# Side-chain replacements in a minibinder against a circadian clock-controlled protein-like target

The target is the circadian clock-controlled protein-like protein of *Henosepilachna vigintioctopunctata*.

Target sequence: MFTLKNVFVIFAISTNCVFSKDLPEYLKNLTCSKSQKDFEDCFVRNGNKAIPLVVRGDPDYNIPKLNPMEIPFVELISTPNLSVNLTNVKIRGLENMKLQKAKLLIEESRYTHWLKGENIIVEGEYVANGQIMIMPIKGKGRFTTNLKNGEYEITSLTETYEKDGELHWKILRSSIKYSFERITFNFENLFDGNKELGDKVNEFLNENWDILLVDFGPGITDIILKIYRTIFDAFCTQVPQKYIFLD

Starting minibinder: NIIKDLREYLKKERKELREMKARLDNAEEFDIELFLEYSRRSGNFILGSILLMIMEYLDKKAQ

Predicted starting complex, target first:
Amino acid sequence: MFTLKNVFVIFAISTNCVFSKDLPEYLKNLTCSKSQKDFEDCFVRNGNKAIPLVVRGDPDYNIPKLNPMEIPFVELISTPNLSVNLTNVKIRGLENMKLQKAKLLIEESRYTHWLKGENIIVEGEYVANGQIMIMPIKGKGRFTTNLKNGEYEITSLTETYEKDGELHWKILRSSIKYSFERITFNFENLFDGNKELGDKVNEFLNENWDILLVDFGPGITDIILKIYRTIFDAFCTQVPQKYIFLD
Amino acid sequence: NIIKDLREYLKKERKELREMKARLDNAEEFDIELFLEYSRRSGNFILGSILLMIMEYLDKKAQ
Repeated sequence: MFTLKNVFVIFAISTNCVFSKDLPEYLKNLTCSKSQKDFEDCFVRNGNKAIPLVVRGDPDYNIPKLNPMEIPFVELISTPNLSVNLTNVKIRGLENMKLQKAKLLIEESRYTHWLKGENIIVEGEYVANGQIMIMPIKGKGRFTTNLKNGEYEITSLTETYEKDGELHWKILRSSIKYSFERITFNFENLFDGNKELGDKVNEFLNENWDILLVDFGPGITDIILKIYRTIFDAFCTQVPQKYIFLD
Repeated sequence: NIIKDLREYLKKERKELREMKARLDNAEEFDIELFLEYSRRSGNFILGSILLMIMEYLDKKAQ
């Protein structure tokens, strides 16, 4: 049986254990001093060592496994005449992302990261239903998308807040610019397996992938920024600023 | 013929859209007027391309 004194001590210990954490051990040798003259280059070198370690996930920091990253549902197209939904989506290849450059404007609370992914594979199940003009569009099956040599420029504005006596970062807003060398698509079983129509649609998607970004772009932006924020928030909510950038 | 003419028009339009996109990506300042024109013509290209697919399918089926 606990006395009131024992209950109070246990509660206080539990709240202290939930509070701020240092970086995980596998990242402690990968920090950079904000006063060193090659600070941004240091961040790039150490960031590239950190990426494959972080992508494996870390339950202690609420970082899910990102190889593959799993997304249960994506609403890809939702117009009055056409619906395309994705389920059980897996994103592969995030462990091979490379940080190309960083601009770390600490006094402006503004951070820009340039990333490259040589081969990102997105796969899962799709359901398409509706029509384009008089042509019915219907399909249900598997899809695979390959993103070749994607380049991503992510800029974030942050603010400082206090949590349990320590200073932390949070993102106020982020923006992204992206480009790809190539995107390829394969949607199986379009038009209930009508090979003639299905092949024409896949050919159209693959020939015009870049022009189609006018329609897919907002969805791509949302997914990329969600991935970025998942990693940022997991660390910065639990790890004070002082452990992330030294000096 | 109509199908051939539409196909050649869309092939030319695709090339011009890619050139417009390169101009947008390489500009020192964001050109809102060029962006709006690119977006409008991209939408028309997609719709025209779908129309071409329908026309080619129906023409083949009629044979």

Every structure and binding outcome described here is a computational prediction, not a measurement.

## The second helix, opposite the target's Phe204 to Val214

The first variant, S39K, replaces the binder's Ser39, which only grazes the target's Val214. The replacement is predicted to improve binding, and this variant becomes the incumbent, the design against which later variants are built and judged. Lys39 rests against Val214, probably because its longer side chain spans a gap that serine cannot. Elsewhere, the binder's Phe45 gains the target's Phe204, binder Leu47 shifts from target Met133 to Ile132, and binder Arg14 stops packing against target Glu207.

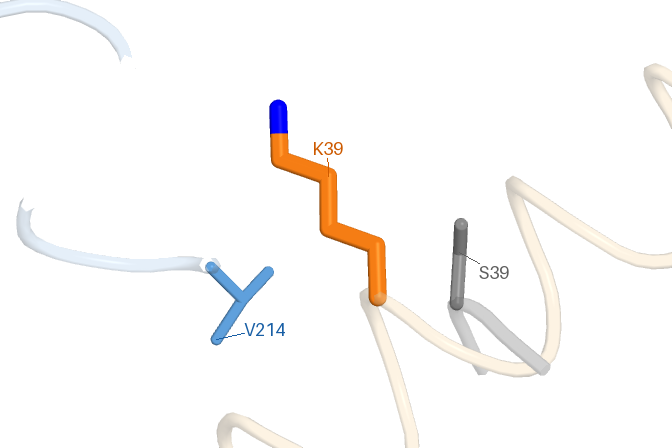
S39K beside the target's Val214, with the old side chain in gray, the new one in orange and the target residue in blue. Only one of the repeated predictions is pictured each time, with dashes for its possible hydrogen bonds; the text goes by what most predictions agree on, which may be fewer bonds.

I46S puts serine in place of the binder's Ile46, which lies against the target's Leu212. It is predicted to be strongly deleterious. The variant cannot be placed on the target with confidence, suggesting that a small polar group is a poor substitute at this hydrophobic contact.

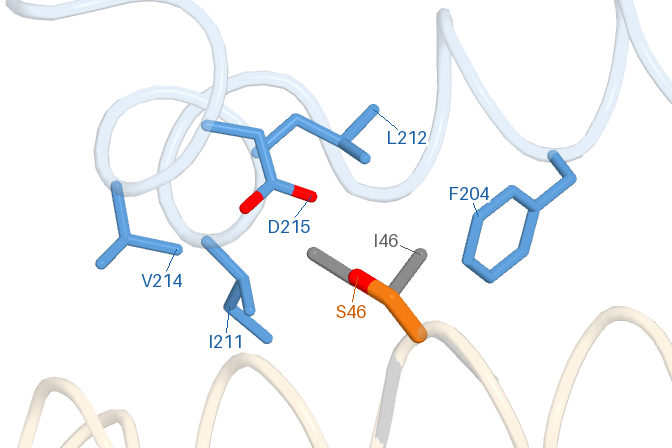
I46S laid onto the incumbent's pose, with the target's Phe204, Ile211 and Leu212.

The binder's Ser49 contacts the target's Phe204, and S49F exchanges it for phenylalanine. This variant is expected to be a weaker binder. Phe49 still meets Phe204, but the binder's Ser42 loses the target's Val214, so the added bulk may displace the helix slightly.

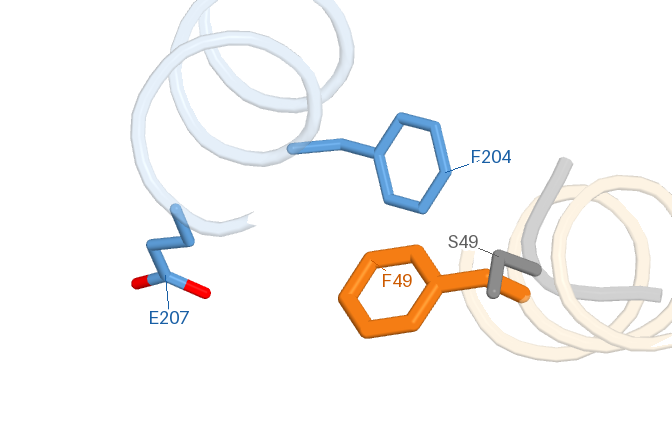
S49F with the target's Phe204 and Glu207.

K39V changes the binder lysine that rests on the target's Val214, and is predicted to impair binding. Val39 has no steady partner, and the contacts of binder Phe45 and Leu47 with target Phe204 and Ile132, respectively, disappear. Taken together with serine, valine suggests that reach matters more here than hydrophobicity.

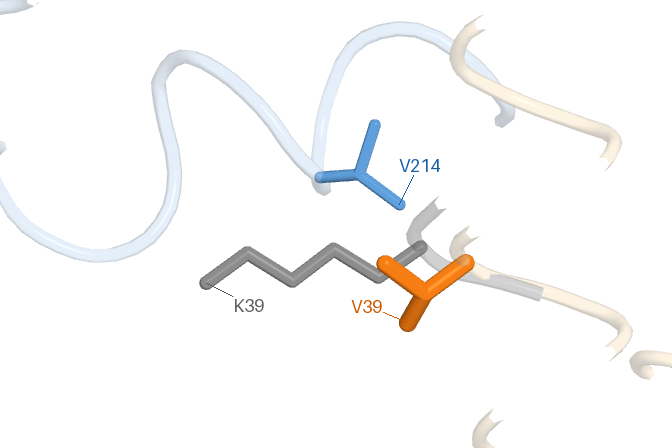
K39V near the target's Val214.

## The polar margins and the binder's amino terminus

The binder's Arg18, on the first helix, forms a salt bridge with the target's Asp210 and a hydrogen bond to the backbone of its Glu207. R18N is predicted to be deleterious. Asn18 scarcely reaches Asp210, which pairs with the binder's Arg14 instead, and binder Phe45 loses target Asn208. A short, neutral amide apparently cannot do the work of arginine.

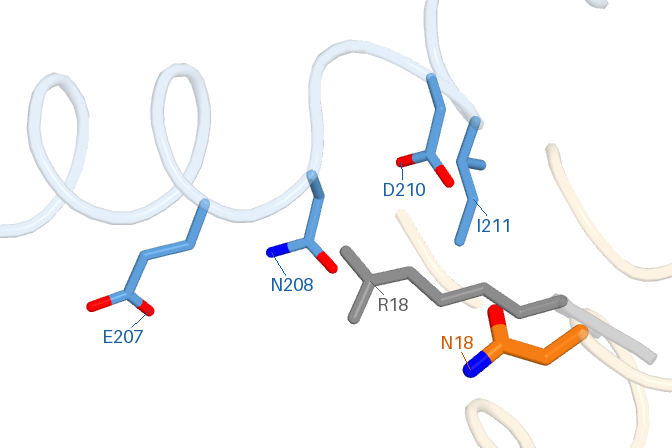
R18N with the target's Glu207, Asn208, Asp210 and Ile211.

Y57T replaces the binder's Tyr57, which hydrogen-bonds to Asn194 in a target loop and lies against the target's Glu196 and Leu197. The result is expected to be a weaker binder. Thr57 retains only a glancing contact with Leu197, presumably because it lacks both the ring's surface and the length to deliver a hydroxyl to the loop.

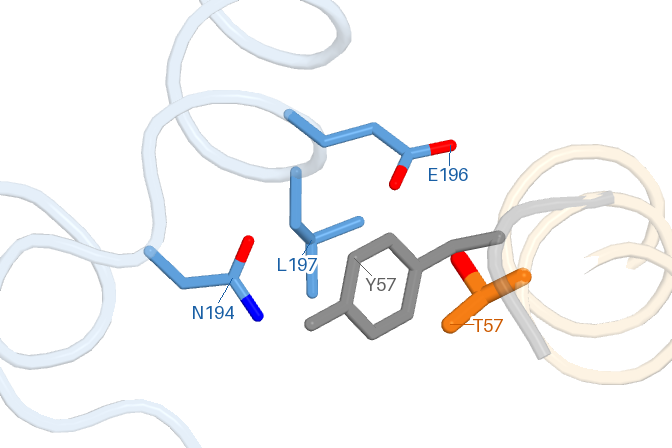
Y57T with the target's Asn194, Glu196 and Leu197.

R18H substitutes histidine for the binder arginine that holds the target's Glu207 and Asp210. It is predicted to impair binding. His18 hydrogen-bonds to Asp210 and touches the target's Ile211. Binder Arg14 takes over the Glu207 backbone bond but leaves Ile211, and binder Ser42 loses target Val214. The new contacts probably do not repay these losses and that of the salt bridge.

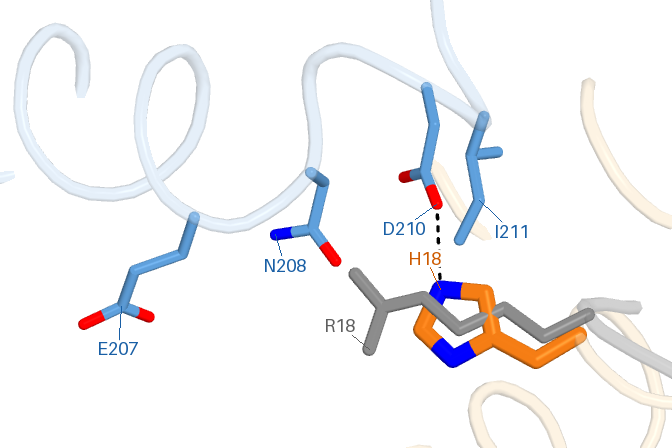
R18H with the target's Glu207, Asp210 and Ile211.

K4E reverses the charge of the binder's Lys4, which has no persistent contact with the target. The replacement is predicted to be neutral. Glu4 likewise finds no partner, consistent with a position outside the interface.

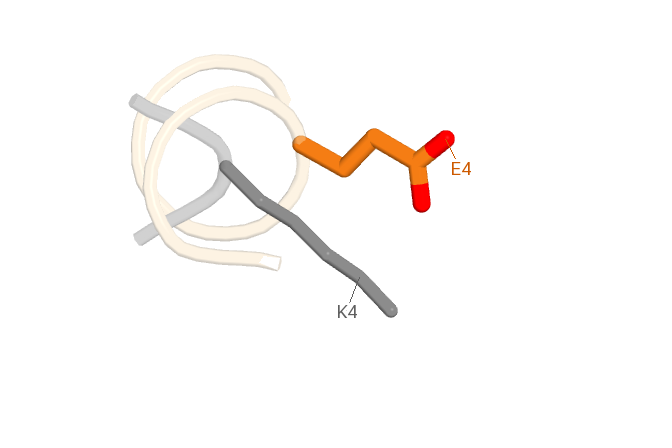
K4E, with no target residue close enough to be drawn.

In Y57K, lysine replaces the binder tyrosine that engages the target's Asn194, Glu196 and Leu197. This is predicted to impair binding severely, and no reliable bound arrangement emerges. Although lysine could in principle pair with Glu196, both replacements at this position point to a need for the tyrosine's ring, its distant hydroxyl, or both.

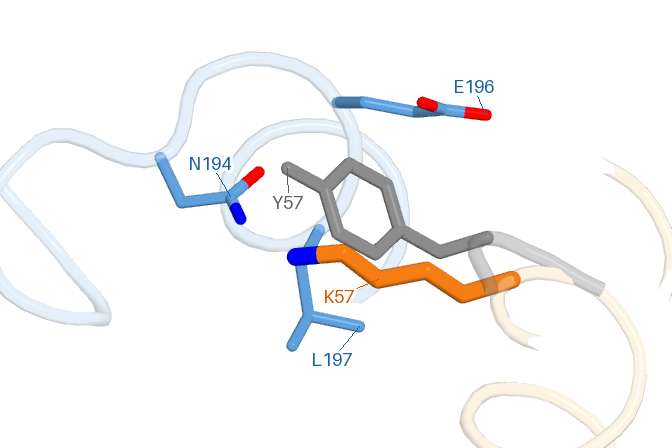
Y57K with the target's Asn194, Glu196 and Leu197.

## Along the target's helical face, from Glu196 to Ile211

The binder's Leu17 sits against the target's Ile211. With L17F, the design is expected to be a much weaker binder. Its position on the target becomes uncertain, perhaps because a rigid ring does not fit the space that leucine occupies.

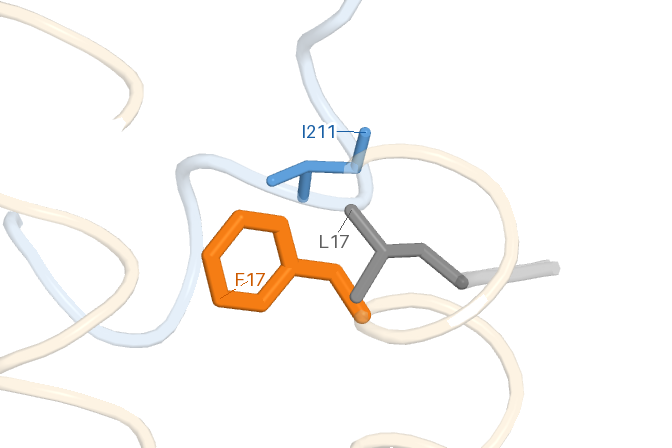
L17F beside the target's Ile211.

K60E alters the binder's Lys60, the salt-bridge partner of the target's Glu196. The predicted effect is neutral, even though Glu60 brings a like charge close to Glu196 and binder Leu47 loses target Ile132. This ion pair near the binder's end may contribute little, as is common where water screens charges.

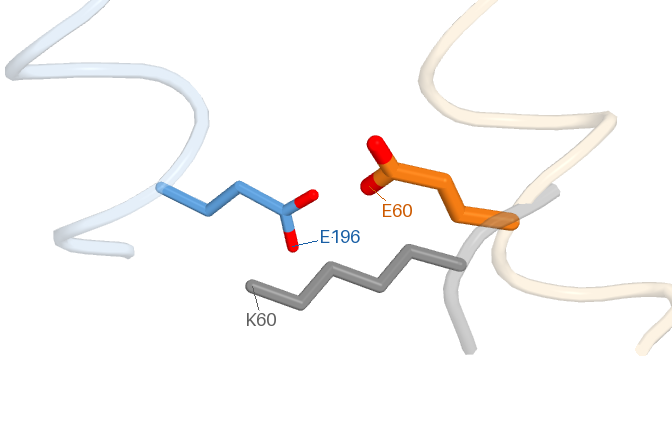
K60E beside the target's Glu196.

In the incumbent, the binder's Arg14 hydrogen-bonds to the target's Asn208 and leans on its Ile211. R14Q is predicted to be beneficial, making R14Q+S39K the incumbent. Gln14 keeps the hydrogen bond but not the packing. The target's Val214 gains the binder's Phe35 and loses its Ser42, while binder Leu47 leaves target Ile132. These mixed changes do not clearly explain the gain.

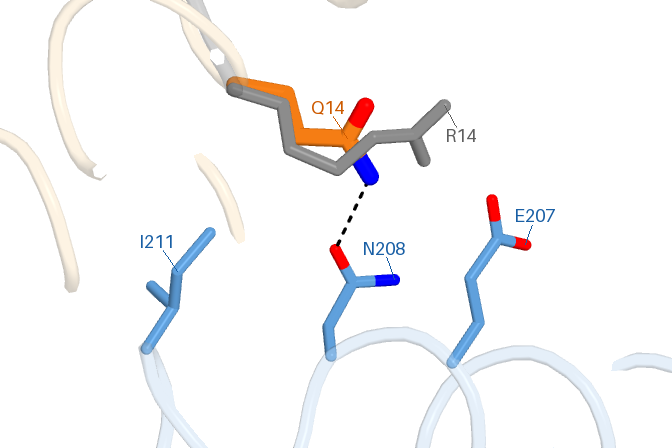
R14Q with the target's Glu207, Asn208 and Ile211.

M53R replaces the binder's Met53, which nestles among the target's Lys200, Val201 and Phe204. It is predicted to be highly deleterious, and the complex is no longer modelled with confidence. A likely cause is the introduction of a positive charge into a largely nonpolar site next to Lys200.

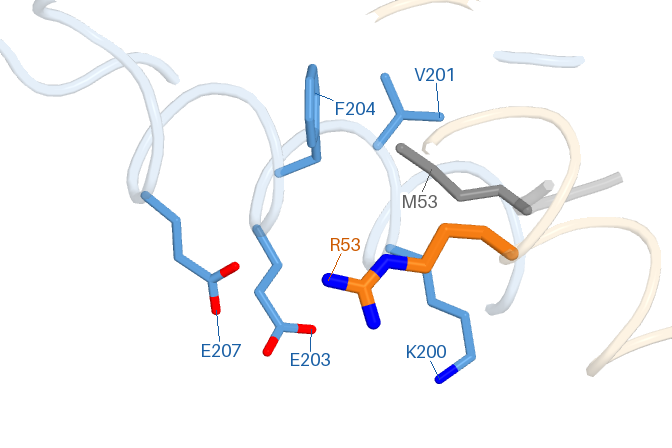
M53R among the target's Lys200, Val201, Glu203 and Phe204.

R18Q returns to the binder's Arg18, which now touches the target's Ile211 as well as bonding to its Glu207 and Asp210. The variant is expected to be a far weaker binder. Gln18 makes no stable target contact. All three replacements here suggest that length and positive charge are needed together, although glutamine is judged against a different incumbent from the other two.

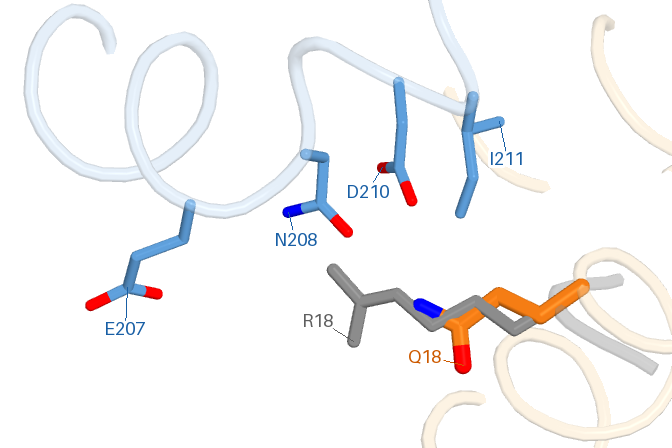
R18Q with the target's Glu207, Asp210 and Ile211.

## The patch around the target's Ile211 and Val214

The binder's Ser42 hydrogen-bonds to the backbone of the target's Ile211 in the incumbent. S42F is predicted to impair binding greatly. No dependable model of the complex results, plausibly because the helices pass too closely here to admit an aromatic ring.

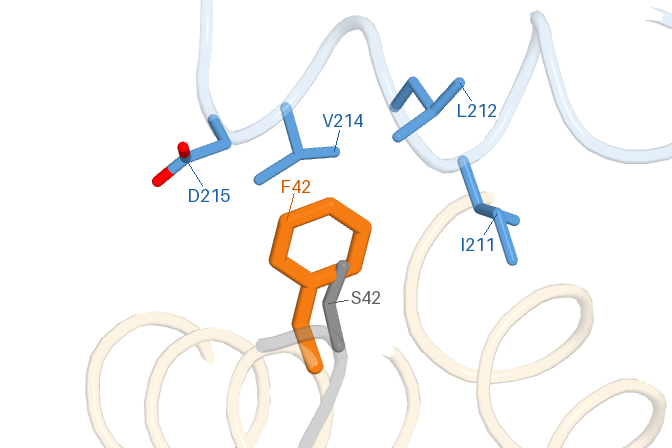
S42F with the target's Ile211, Leu212, Val214 and Asp215.

S42V exchanges the same serine, with its bond to the target's backbone, for valine. It is predicted to be strongly beneficial, and R14Q+S39K+S42V becomes the incumbent. Val42 fits against the target's Ile211 and Val214. Around it, binder Lys21 meets target Asp210, binder Tyr38 hydrogen-bonds to the Ile211 backbone, and binder Lys39 forms a salt bridge with target Asp215. Valine seems to fill a nonpolar space that serine underfills and phenylalanine overfills, letting neighbouring side chains settle.

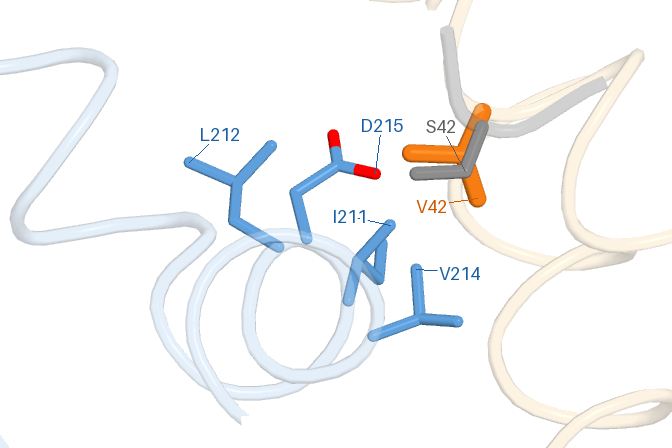
S42V with the target's Ile211, Leu212, Val214 and Asp215.

F35Y adds a hydroxyl to the binder's Phe35, whose ring contacts the target's Val214. Binding is predicted to be essentially unchanged, and the incumbent keeps phenylalanine. Tyr35 makes the same contact, so the hydroxyl appears to add little.

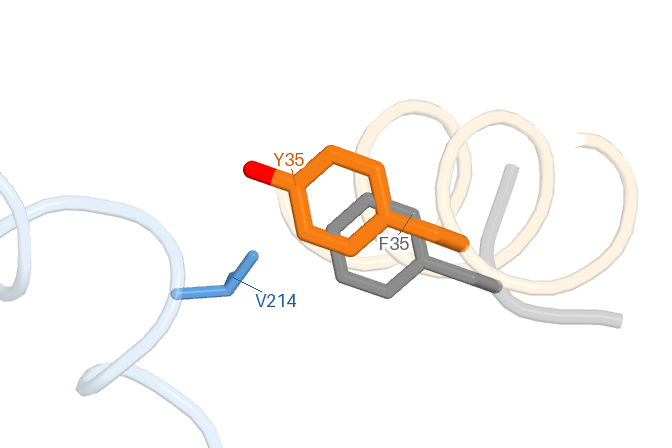
F35Y beside the target's Val214.

L17Y places tyrosine where the binder's Leu17 meets the target's Ile211. The replacement is predicted to be severely deleterious, leaving no trustworthy placement on the target. Its resemblance to L17F implicates the size and shape of the ring more than the hydroxyl.

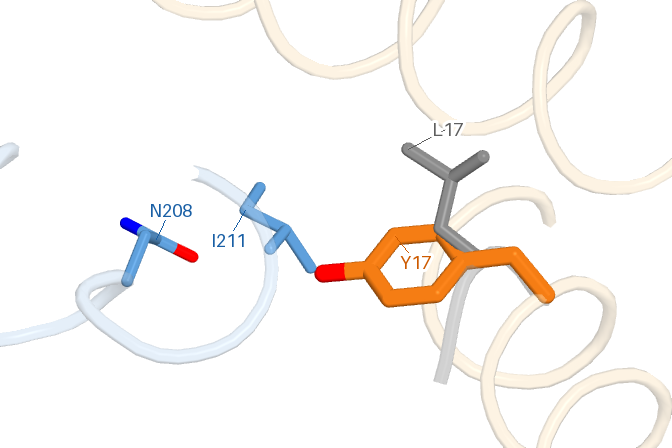
L17Y with the target's Asn208 and Ile211.

## The interface as a whole

The highest-ranked variant is R14Q+S39K+S42V. It is expected to be a much stronger binder than the starting design, and its interface is modelled with confidence.

Final sequence: NIIKDLREYLKKEQKELREMKARLDNAEEFDIELFLEYKRRVGNFILGSILLMIMEYLDKKAQ

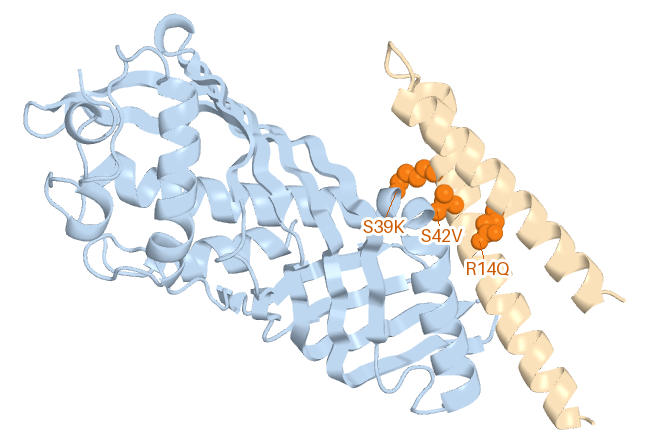
The final complex, with the target in pale blue, the binder in pale orange and the side chains of R14Q+S39K+S42V as orange spheres.

The predictions favor a binder that covers the target's nonpolar helical face, from Val201 and Phe204 to Ile211, Leu212 and Val214, with closely fitting hydrophobic side chains. On the binder, this means leucine at 17, a compact valine at 42, isoleucine at 46 and methionine at 53. Either phenylalanine or tyrosine serves at 35. Binder Phe45 also lies on this face, and binder Leu47, Ile50 and Ile54 cover the target's strand residues Ile132 and Met135, but no variant tests these positions.

Around that core, the predictions favor binder Arg18 for the target's Asp210 and Glu207 backbone, binder Tyr57 for the target's Asn194, Glu196 and Leu197, and a long binder Lys39 within reach of the target's Val214 or Asp215. Glutamine is preferred to arginine at binder position 14, while positions 4 and 60 tolerate charge reversal. The binder features they disfavor are aromatic rings at 17, 42 and 49, serine at 46, arginine at 53, and shorter or ringless substitutes for Arg18, Lys39 and Tyr57.